# A nanobody against the strands and loops of a Xanthomonas lectin

The surface that this nanobody covered on its target, a lectin from Xanthomonas, consisted of several β-strands and their adjoining loops. It offered a nonpolar patch of leucine, valine and alanine, a pair of prolines, and a polar stretch bearing an arginine, an aspartate and a glutamine.

Target sequence, possibly one domain of the lectin: MTNNAMGQLLDAAAHTGAAGVRVVAGVVGADGAVRNGAGYAVAHVSTGHYLVSFQPPFQALDGVSVTQIYPGDGSTCDNAVIIRLDAGQVLLKTGDGGGNQSDRDFSFVAIGQGGALA

Starting nanobody: QVQLQESGGGLVQAGGSLRLSCTTSGFTGPPVLVSWFRQAPGEEREFVGAIDLELDFLYYADSVKGRFTISRDNAKNTFYLQMNSLKTEDTAVYYCAASVPSRGRGVYRFYWGQGTQVTVSS

Modelled complex:
Amino acid sequence: MTNNAMGQLLDAAAHTGAAGVRVVAGVVGADGAVRNGAGYAVAHVSTGHYLVSFQPPFQALDGVSVTQIYPGDGSTCDNAVIIRLDAGQVLLKTGDGGGNQSDRDFSFVAIGQGGALA
Amino acid sequence: QVQLQESGGGLVQAGGSLRLSCTTSGFTGPPVLVSWFRQAPGEEREFVGAIDLELDFLYYADSVKGRFTISRDNAKNTFYLQMNSLKTEDTAVYYCAASVPSRGRGVYRFYWGQGTQVTVSS
């Protein structure tokens, strides 16, 4: 691969995800409903507890960012934290300004490599 | 070497039941999550359910709630997907997957099995 060809490949991957870079992004309602985005499912098991499962799982997950969406009566102390993450899932919890588990709308961005495993 | 092996797939009539098994071996530590996914022809792999061994949670996709149950054996190296009240739309290849801590790393590893075919006829 020449230097020019490598640069073109990296640009295409960043723009389209075609060379193995993949983005999954979404907005999830407090009830666990998928509001925006595709390529994932959500399980809302208990108050403030969500499992986001990628469809398909990533080949390799590089990172995930999760932010709660202001519910109208929250504060800047409201927070979402990632409990565990891997190429298949992100387990997270959401809470109110007092640190209590609470159902919240949230937005996320996941970036990694590839799609289906094997 | 890490292995997951699904078994128990087959042909079953709508309304029937089937039990899938996932046997795990070669892991250096126990998995924290064992998941089931399925892939129908022409579709992406979709989440079915999972057993969280750290937090003792069970997760199910809405499409299977009340019909599918995940469990593990006493030896803790085999996981089951009990599928009841099967529908033709449940036809798919079913995969188990495991999330395990990696040695010396903060990031979990994710492993798949080879899959087992489930076909539900009307």

Residues are numbered sequentially along each chain, without an antibody numbering scheme. All structures and outcomes described here were predicted by computation, and none was measured. Each variant was made from the best design so far, called the reference, and compared with it.

## CDR1 and CDR2 against the strands

The first mutation, L55→F, replaced a CDR2 leucine that only grazed target H49, I83 and L91. The calculation favored it, and it became the reference. F55 packed against target I83 and L91, suggesting that the ring reached nonpolar surface more easily. Binder R45 also gained contacts with target P56 and P57, and binder E46 with target Q55.

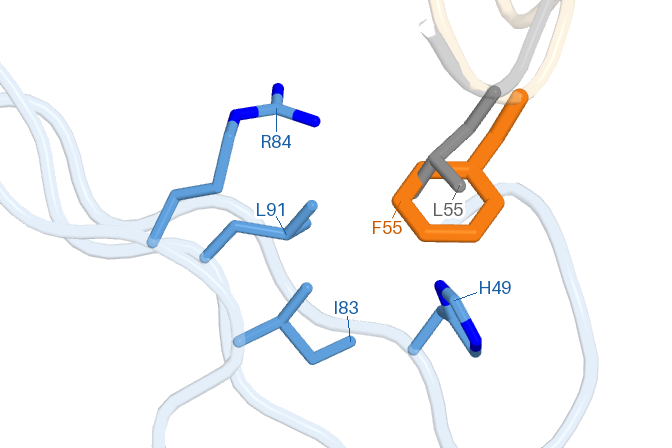
L55→F is shown with the old side chain in gray, the new one in orange, and target H49, I83, R84 and L91 in blue. The close-ups each come from a single predicted structure, whose polar contacts are dashed; the text goes by what most predictions agree on, which may be fewer bonds.

The next variant combined V32→Q, L33→W and E54→A. Binder V32 had rested against target R84, L33 against target Q89, and E54 had formed a salt bridge with the same arginine. It was far inferior by the score, and no reliable pose emerged. Lost charge pairing or crowding by tryptophan could have been responsible, but their effects could not be separated.

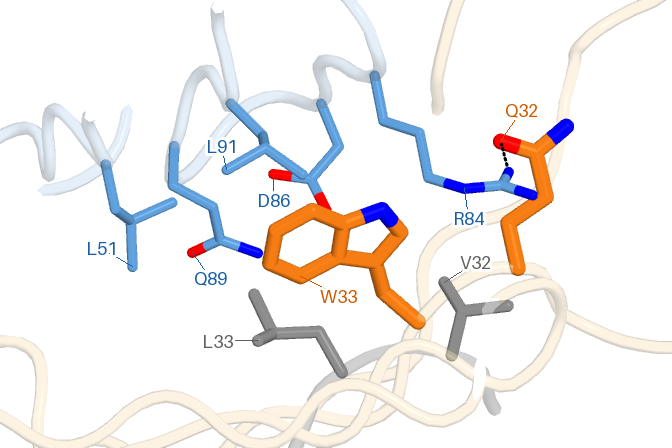
L33→W and V32→Q appear with target L51, R84, D86, Q89 and L91.

F57→Y added a hydroxyl to a CDR2 ring that lay against target V45, S46 and H49. This was disfavored by the calculation. Tyrosine kept those contacts and added a hydrogen bond to target S46, so the contacts did not explain the loss. Possibly the bond failed to repay the cost of taking the hydroxyl out of water.

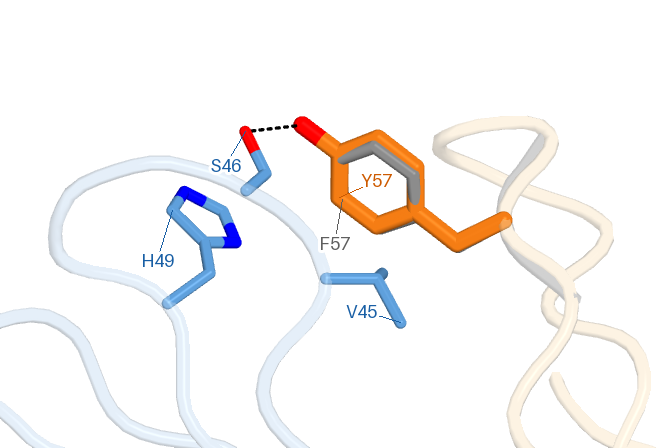
F57→Y is drawn beside target V45, S46 and H49.

A50→W and F57→Q together changed an alanine that lightly touched target L51 and the ring covering target V45, S46 and H49. The calculation strongly disfavored the pair and could not place the binder with confidence. Added bulk at binder position 50 and lost nonpolar surface at 57 were both plausible causes.

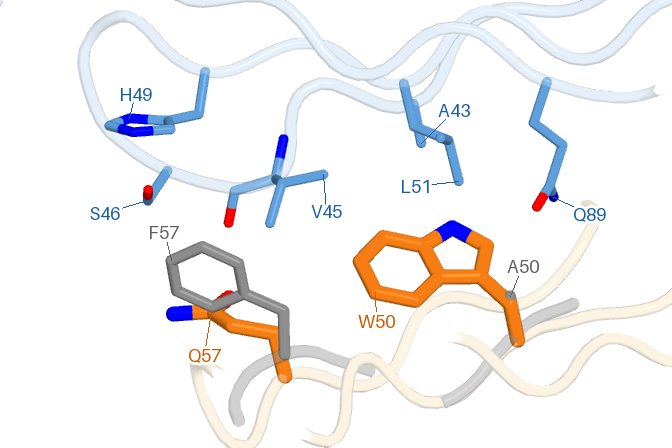
F57→Q and A50→W appear with target A43, V45, S46, H49, L51 and Q89.

V32→I lengthened the side chain lying on target R84, while F57→T shortened the one on target V45, S46 and H49. By the score, this variant was far inferior. Its pose was uncertain. Threonine may have been too small and polar for that patch, although the isoleucine could also have contributed.

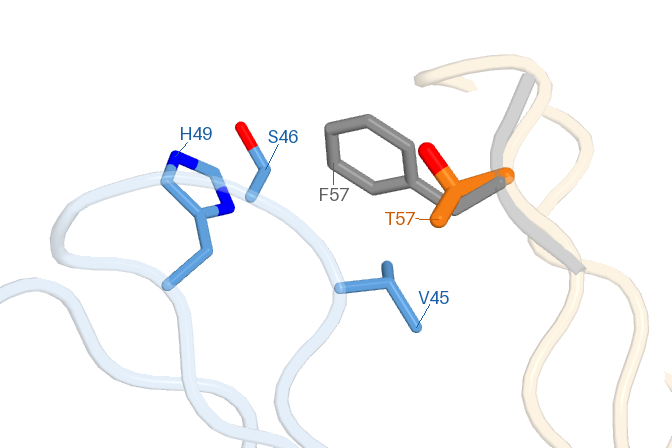
F57→T is shown near target V45, S46 and H49, with the variant laid onto the reference pose.

A50→V, made alone, added two methyl groups to the alanine at the edge of target L51. It was strongly disfavored by the calculation, which found no dependable pose. The likely reason was limited room: a light contact does not necessarily mean that there is a cavity to fill.

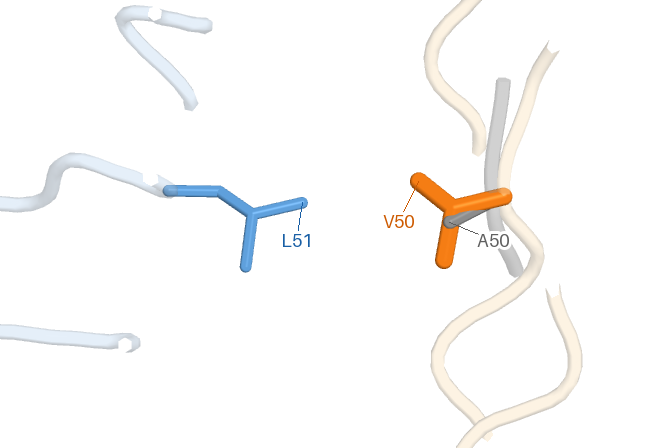
A50→V is drawn next to target L51.

L33→M came with R109→K in CDR3. The leucine had packed against target Q89, and the arginine had brushed target D86. The pair was superior by the score, and both mutations were carried forward. M33 lay against target L51, while K109 had no persistent target contact. Binder F37 gained packing with target Q89, and binder R45 with target L117. Flexible methionine may have fitted the strands better, but neither mutation was tested alone.

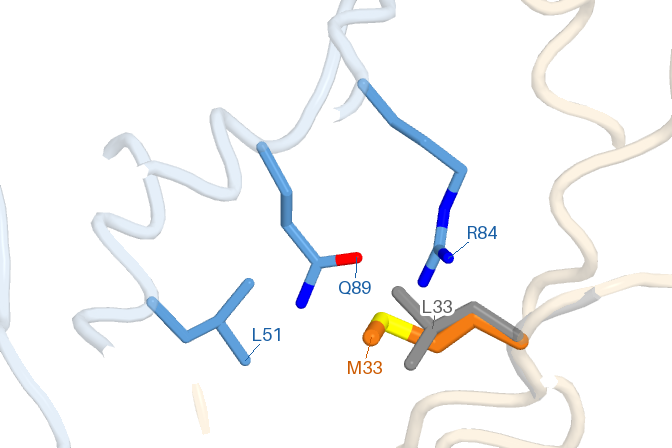
L33→M appears among target L51, R84 and Q89.

## Around the target's R84 and D86

D52→Q replaced a CDR2 aspartate, salt-bridged to target R84, with a longer, neutral side chain. The result was far inferior by the score. No trustworthy pose was available to inspect, but loss of the charge pair was the simplest explanation.

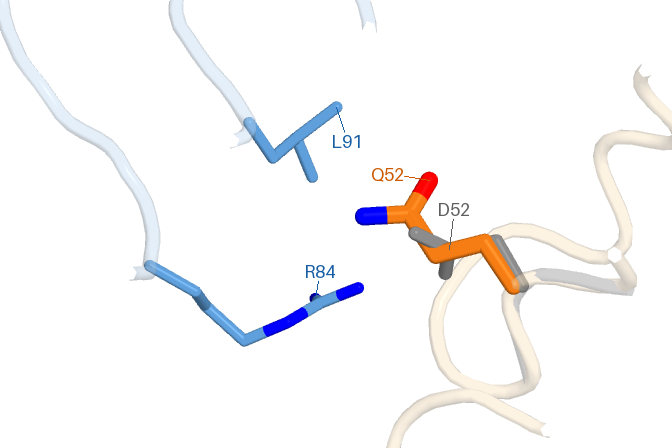
D52→Q is shown with target R84 and L91, with the variant superimposed on the reference pose.

In CDR3, F110→T removed a ring that had rested on target D86 and G88. The calculation disfavored it heavily and left the binder's placement unresolved. A short, polar side chain probably could not cover this surface adequately.

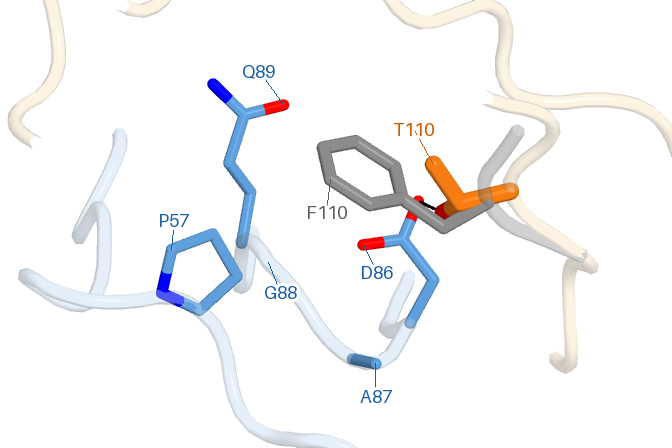
F110→T is drawn with target P57, D86, A87, G88 and Q89.

Another variant joined F57→R, L58→F and G106→E. Binder F57 had covered target V45, S46 and H49, L58 had skimmed target V45, and G106 had shared a backbone hydrogen bond with target L85. The combination was far inferior by the score. R57 packed against and hydrogen-bonded to target H49 alone, F58 still skimmed target V45, and E106 only grazed target A60, L61 and A87. Binder G106 and Y108 had both bonded to the backbone of target L85, and neither bond survived. Binder M33 and F55 also lost packing with target L51 and L91, respectively. Replacing glycine may have distorted CDR3, though the other mutations could share the blame.

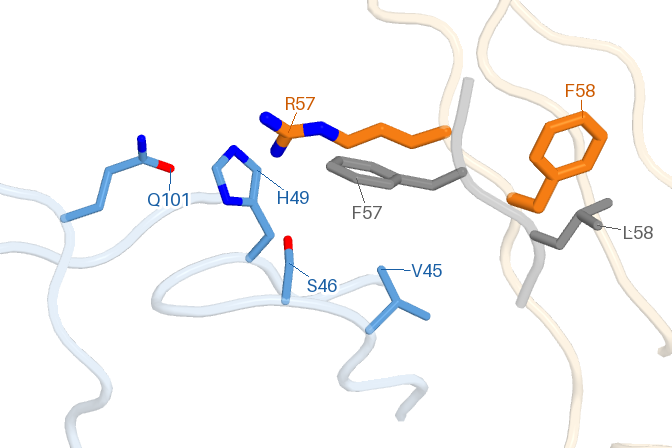
F57→R and L58→F appear with target V45, S46, H49 and Q101.

F110→L exchanged the ring on target D86 and G88 for an aliphatic side chain. Favored by the calculation, this variant became the reference. L110 retained packing against target D86 only, so the contacts did not explain the gain. Taken with the threonine result, it suggested that the position needed nonpolar bulk but not aromaticity.

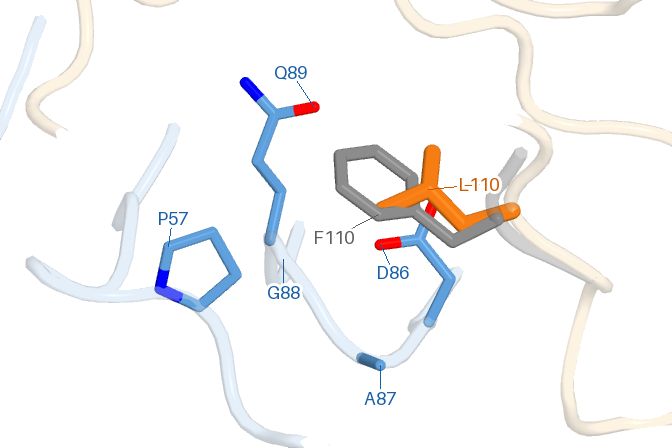
F110→L is shown beside target P57, D86, A87, G88 and Q89.

## Loop positions in CDR3 and CDR1

S102→T added a methyl group to a CDR3 serine that had no lasting contact with the target. The score was essentially unchanged, and the reference was kept. Threonine made no stable contact either, which probably explained the indifference.

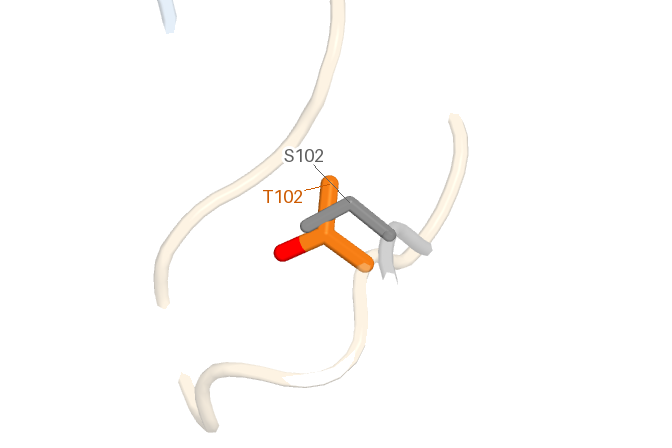
S102→T is shown with no target residue near enough to draw.

P30→S replaced a CDR1 proline that also lacked a regular partner on the target. The calculation neither favored nor disfavored it, so proline stayed. Serine likewise stayed out of steady contact, and the ring's rigidity seemed to matter little here.

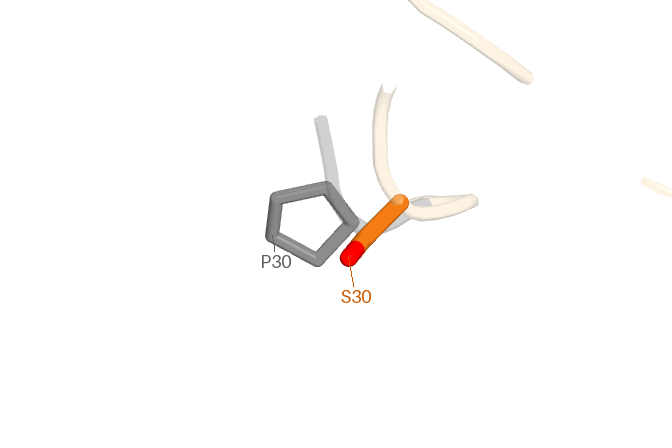
P30→S appears without any target residue in drawing range.

## CDR2 and the target's V45, L51 and R84

A50→Y and D52→S altered the alanine that brushed target L51 and Q89 and the aspartate paired with target R84. This variant was strongly disfavored by the calculation. The pose shifted, with Y50 against target L51 and S52 lacking a steady partner. Binder M33, F47 and E54 gained packing, but binder S35 and F37 lost their contacts with target Q89, as did binder E44 with target P56. Tyrosine may have displaced the binder while serine removed an anchor.

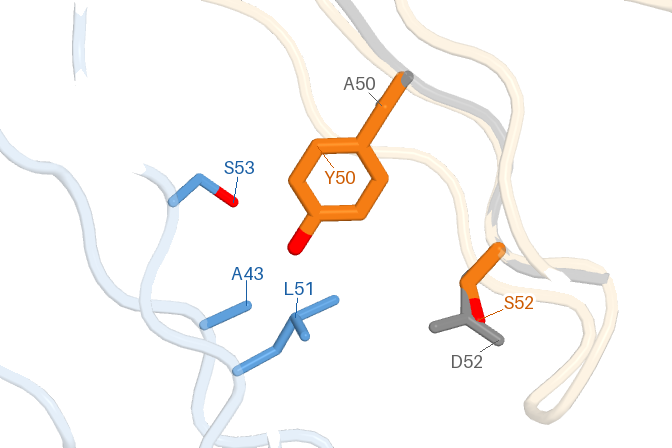
A50→Y and D52→S are shown with target A43, L51 and S53, with the old binder laid onto the new pose.

P31→I, F55→H and F57→L were made together. Binder P31 had no consistent contact, F55 lay on target H49, I83 and L91, and F57 on target V45, S46 and H49. The variant proved superior by the score, and all three mutations entered the reference. I31 still had no steady contact, H55 only grazed target I83, R84 and L91, and L57 kept target V45 and S46. Binder E54 gained packing with target R84, and binder V107 with target L61 and D86. Smaller CDR2 side chains may have let other residues settle closer, but no single mutation could be credited.

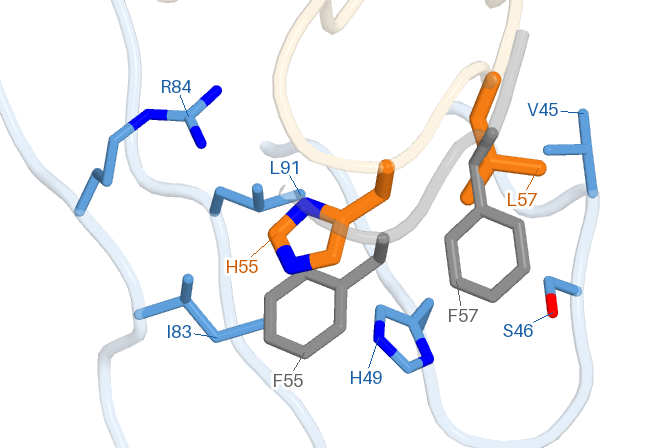
F55→H and F57→L appear with target V45, S46, H49, I83, R84 and L91.

D52→S was then made alone, at the aspartate that bridged to target R84. It was far inferior by the score. Serine held no steady contact, and binder E54, L57 and V107 lost packing with target R84, S46 and L61, respectively, although binder Y59 gained target L91. Together with the glutamine result, this suggested that the salt bridge positioned much of the surrounding interface.

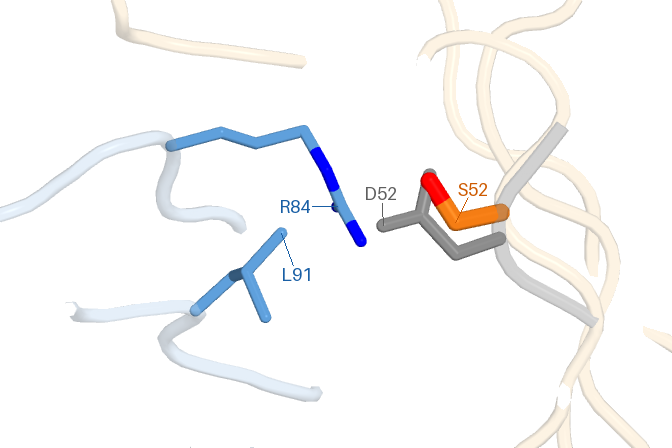
D52→S is drawn beside target R84 and L91.

## Around the target's D86 and Q89

S99→Y put a large ring in place of a CDR3 serine that hydrogen-bonded to target D86. The calculation strongly disfavored it and gave no convincing pose. Tyrosine also carries a hydroxyl, but probably held it too far from the backbone to preserve the bond without crowding.

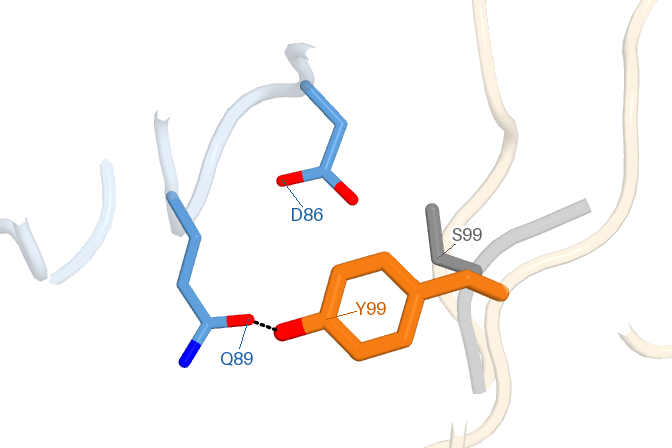
S99→Y is shown with target D86 and Q89.

M33→W enlarged the CDR1 residue that rested on target L51. By the score, it was far inferior. Tryptophan touched target L51, R84 and Q89, and binder Y59 gained target L91. However, target Q89 lost its hydrogen bond to binder S35 and its packing with binder F37, and the backbone hydrogen bond from binder F47 to target Q55 disappeared. The ring apparently gained local contacts by wedging neighboring ones apart.

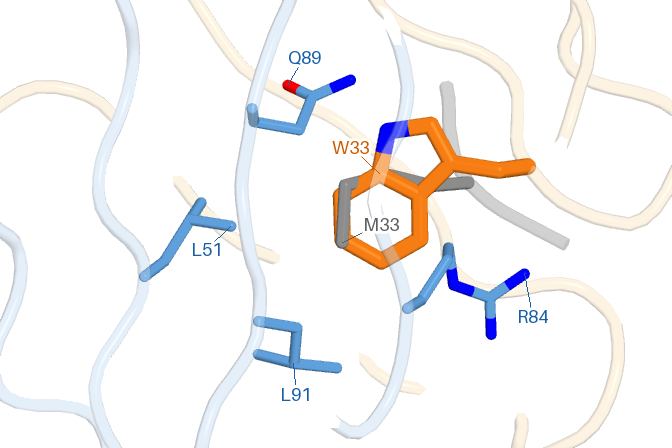
M33→W appears among target L51, R84, Q89 and L91.

## The whole interface

The best design carried P31→I, L33→M, L55→H, F57→L, R109→K and F110→L. It was far superior to the starting nanobody by the score, and its interface was predicted with confidence.

Final sequence: QVQLQESGGGLVQAGGSLRLSCTTSGFTGPIVMVSWFRQAPGEEREFVGAIDLEHDLLYYADSVKGRFTISRDNAKNTFYLQMNSLKTEDTAVYYCAASVPSRGRGVYKLYWGQGTQVTVSS

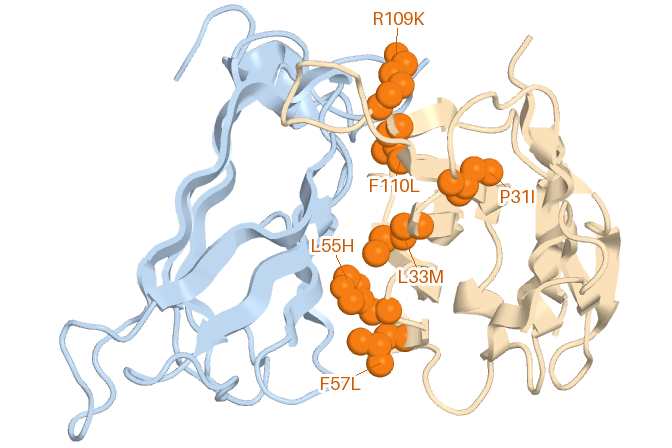
The final complex is shown with the target in pale blue, the binder in pale orange, and side chains that differ from the start as orange spheres.

The predictions favored a binder that surrounded target R84, with acidic D52 and E54 forming salt bridges and V32 and Y108 packing against it. The evidence was strongest for D52. Small hydroxyl side chains at binder S35 and S99 met target Q89 and D86, and the CDR3 backbone paired with target L85. Binder F47 and Y59 covered the patch around target L51, while framework residues F37, E44, R45 and W112 lay along target P56 and P57, although none of these six was varied.

For packing, the predictions favored medium-sized nonpolar side chains: leucine at binder position 110 and, within combined variants, methionine at 33 and leucine at 57. Position 55 accommodated phenylalanine or histidine. They disfavored enlarging A50, neutralizing D52, tryptophan at 33, tyrosine at 57 or 99, and threonine at 110. Extra contacts at one position did not improve predicted binding when they came at the expense of the surrounding hydrogen bonds and salt bridges.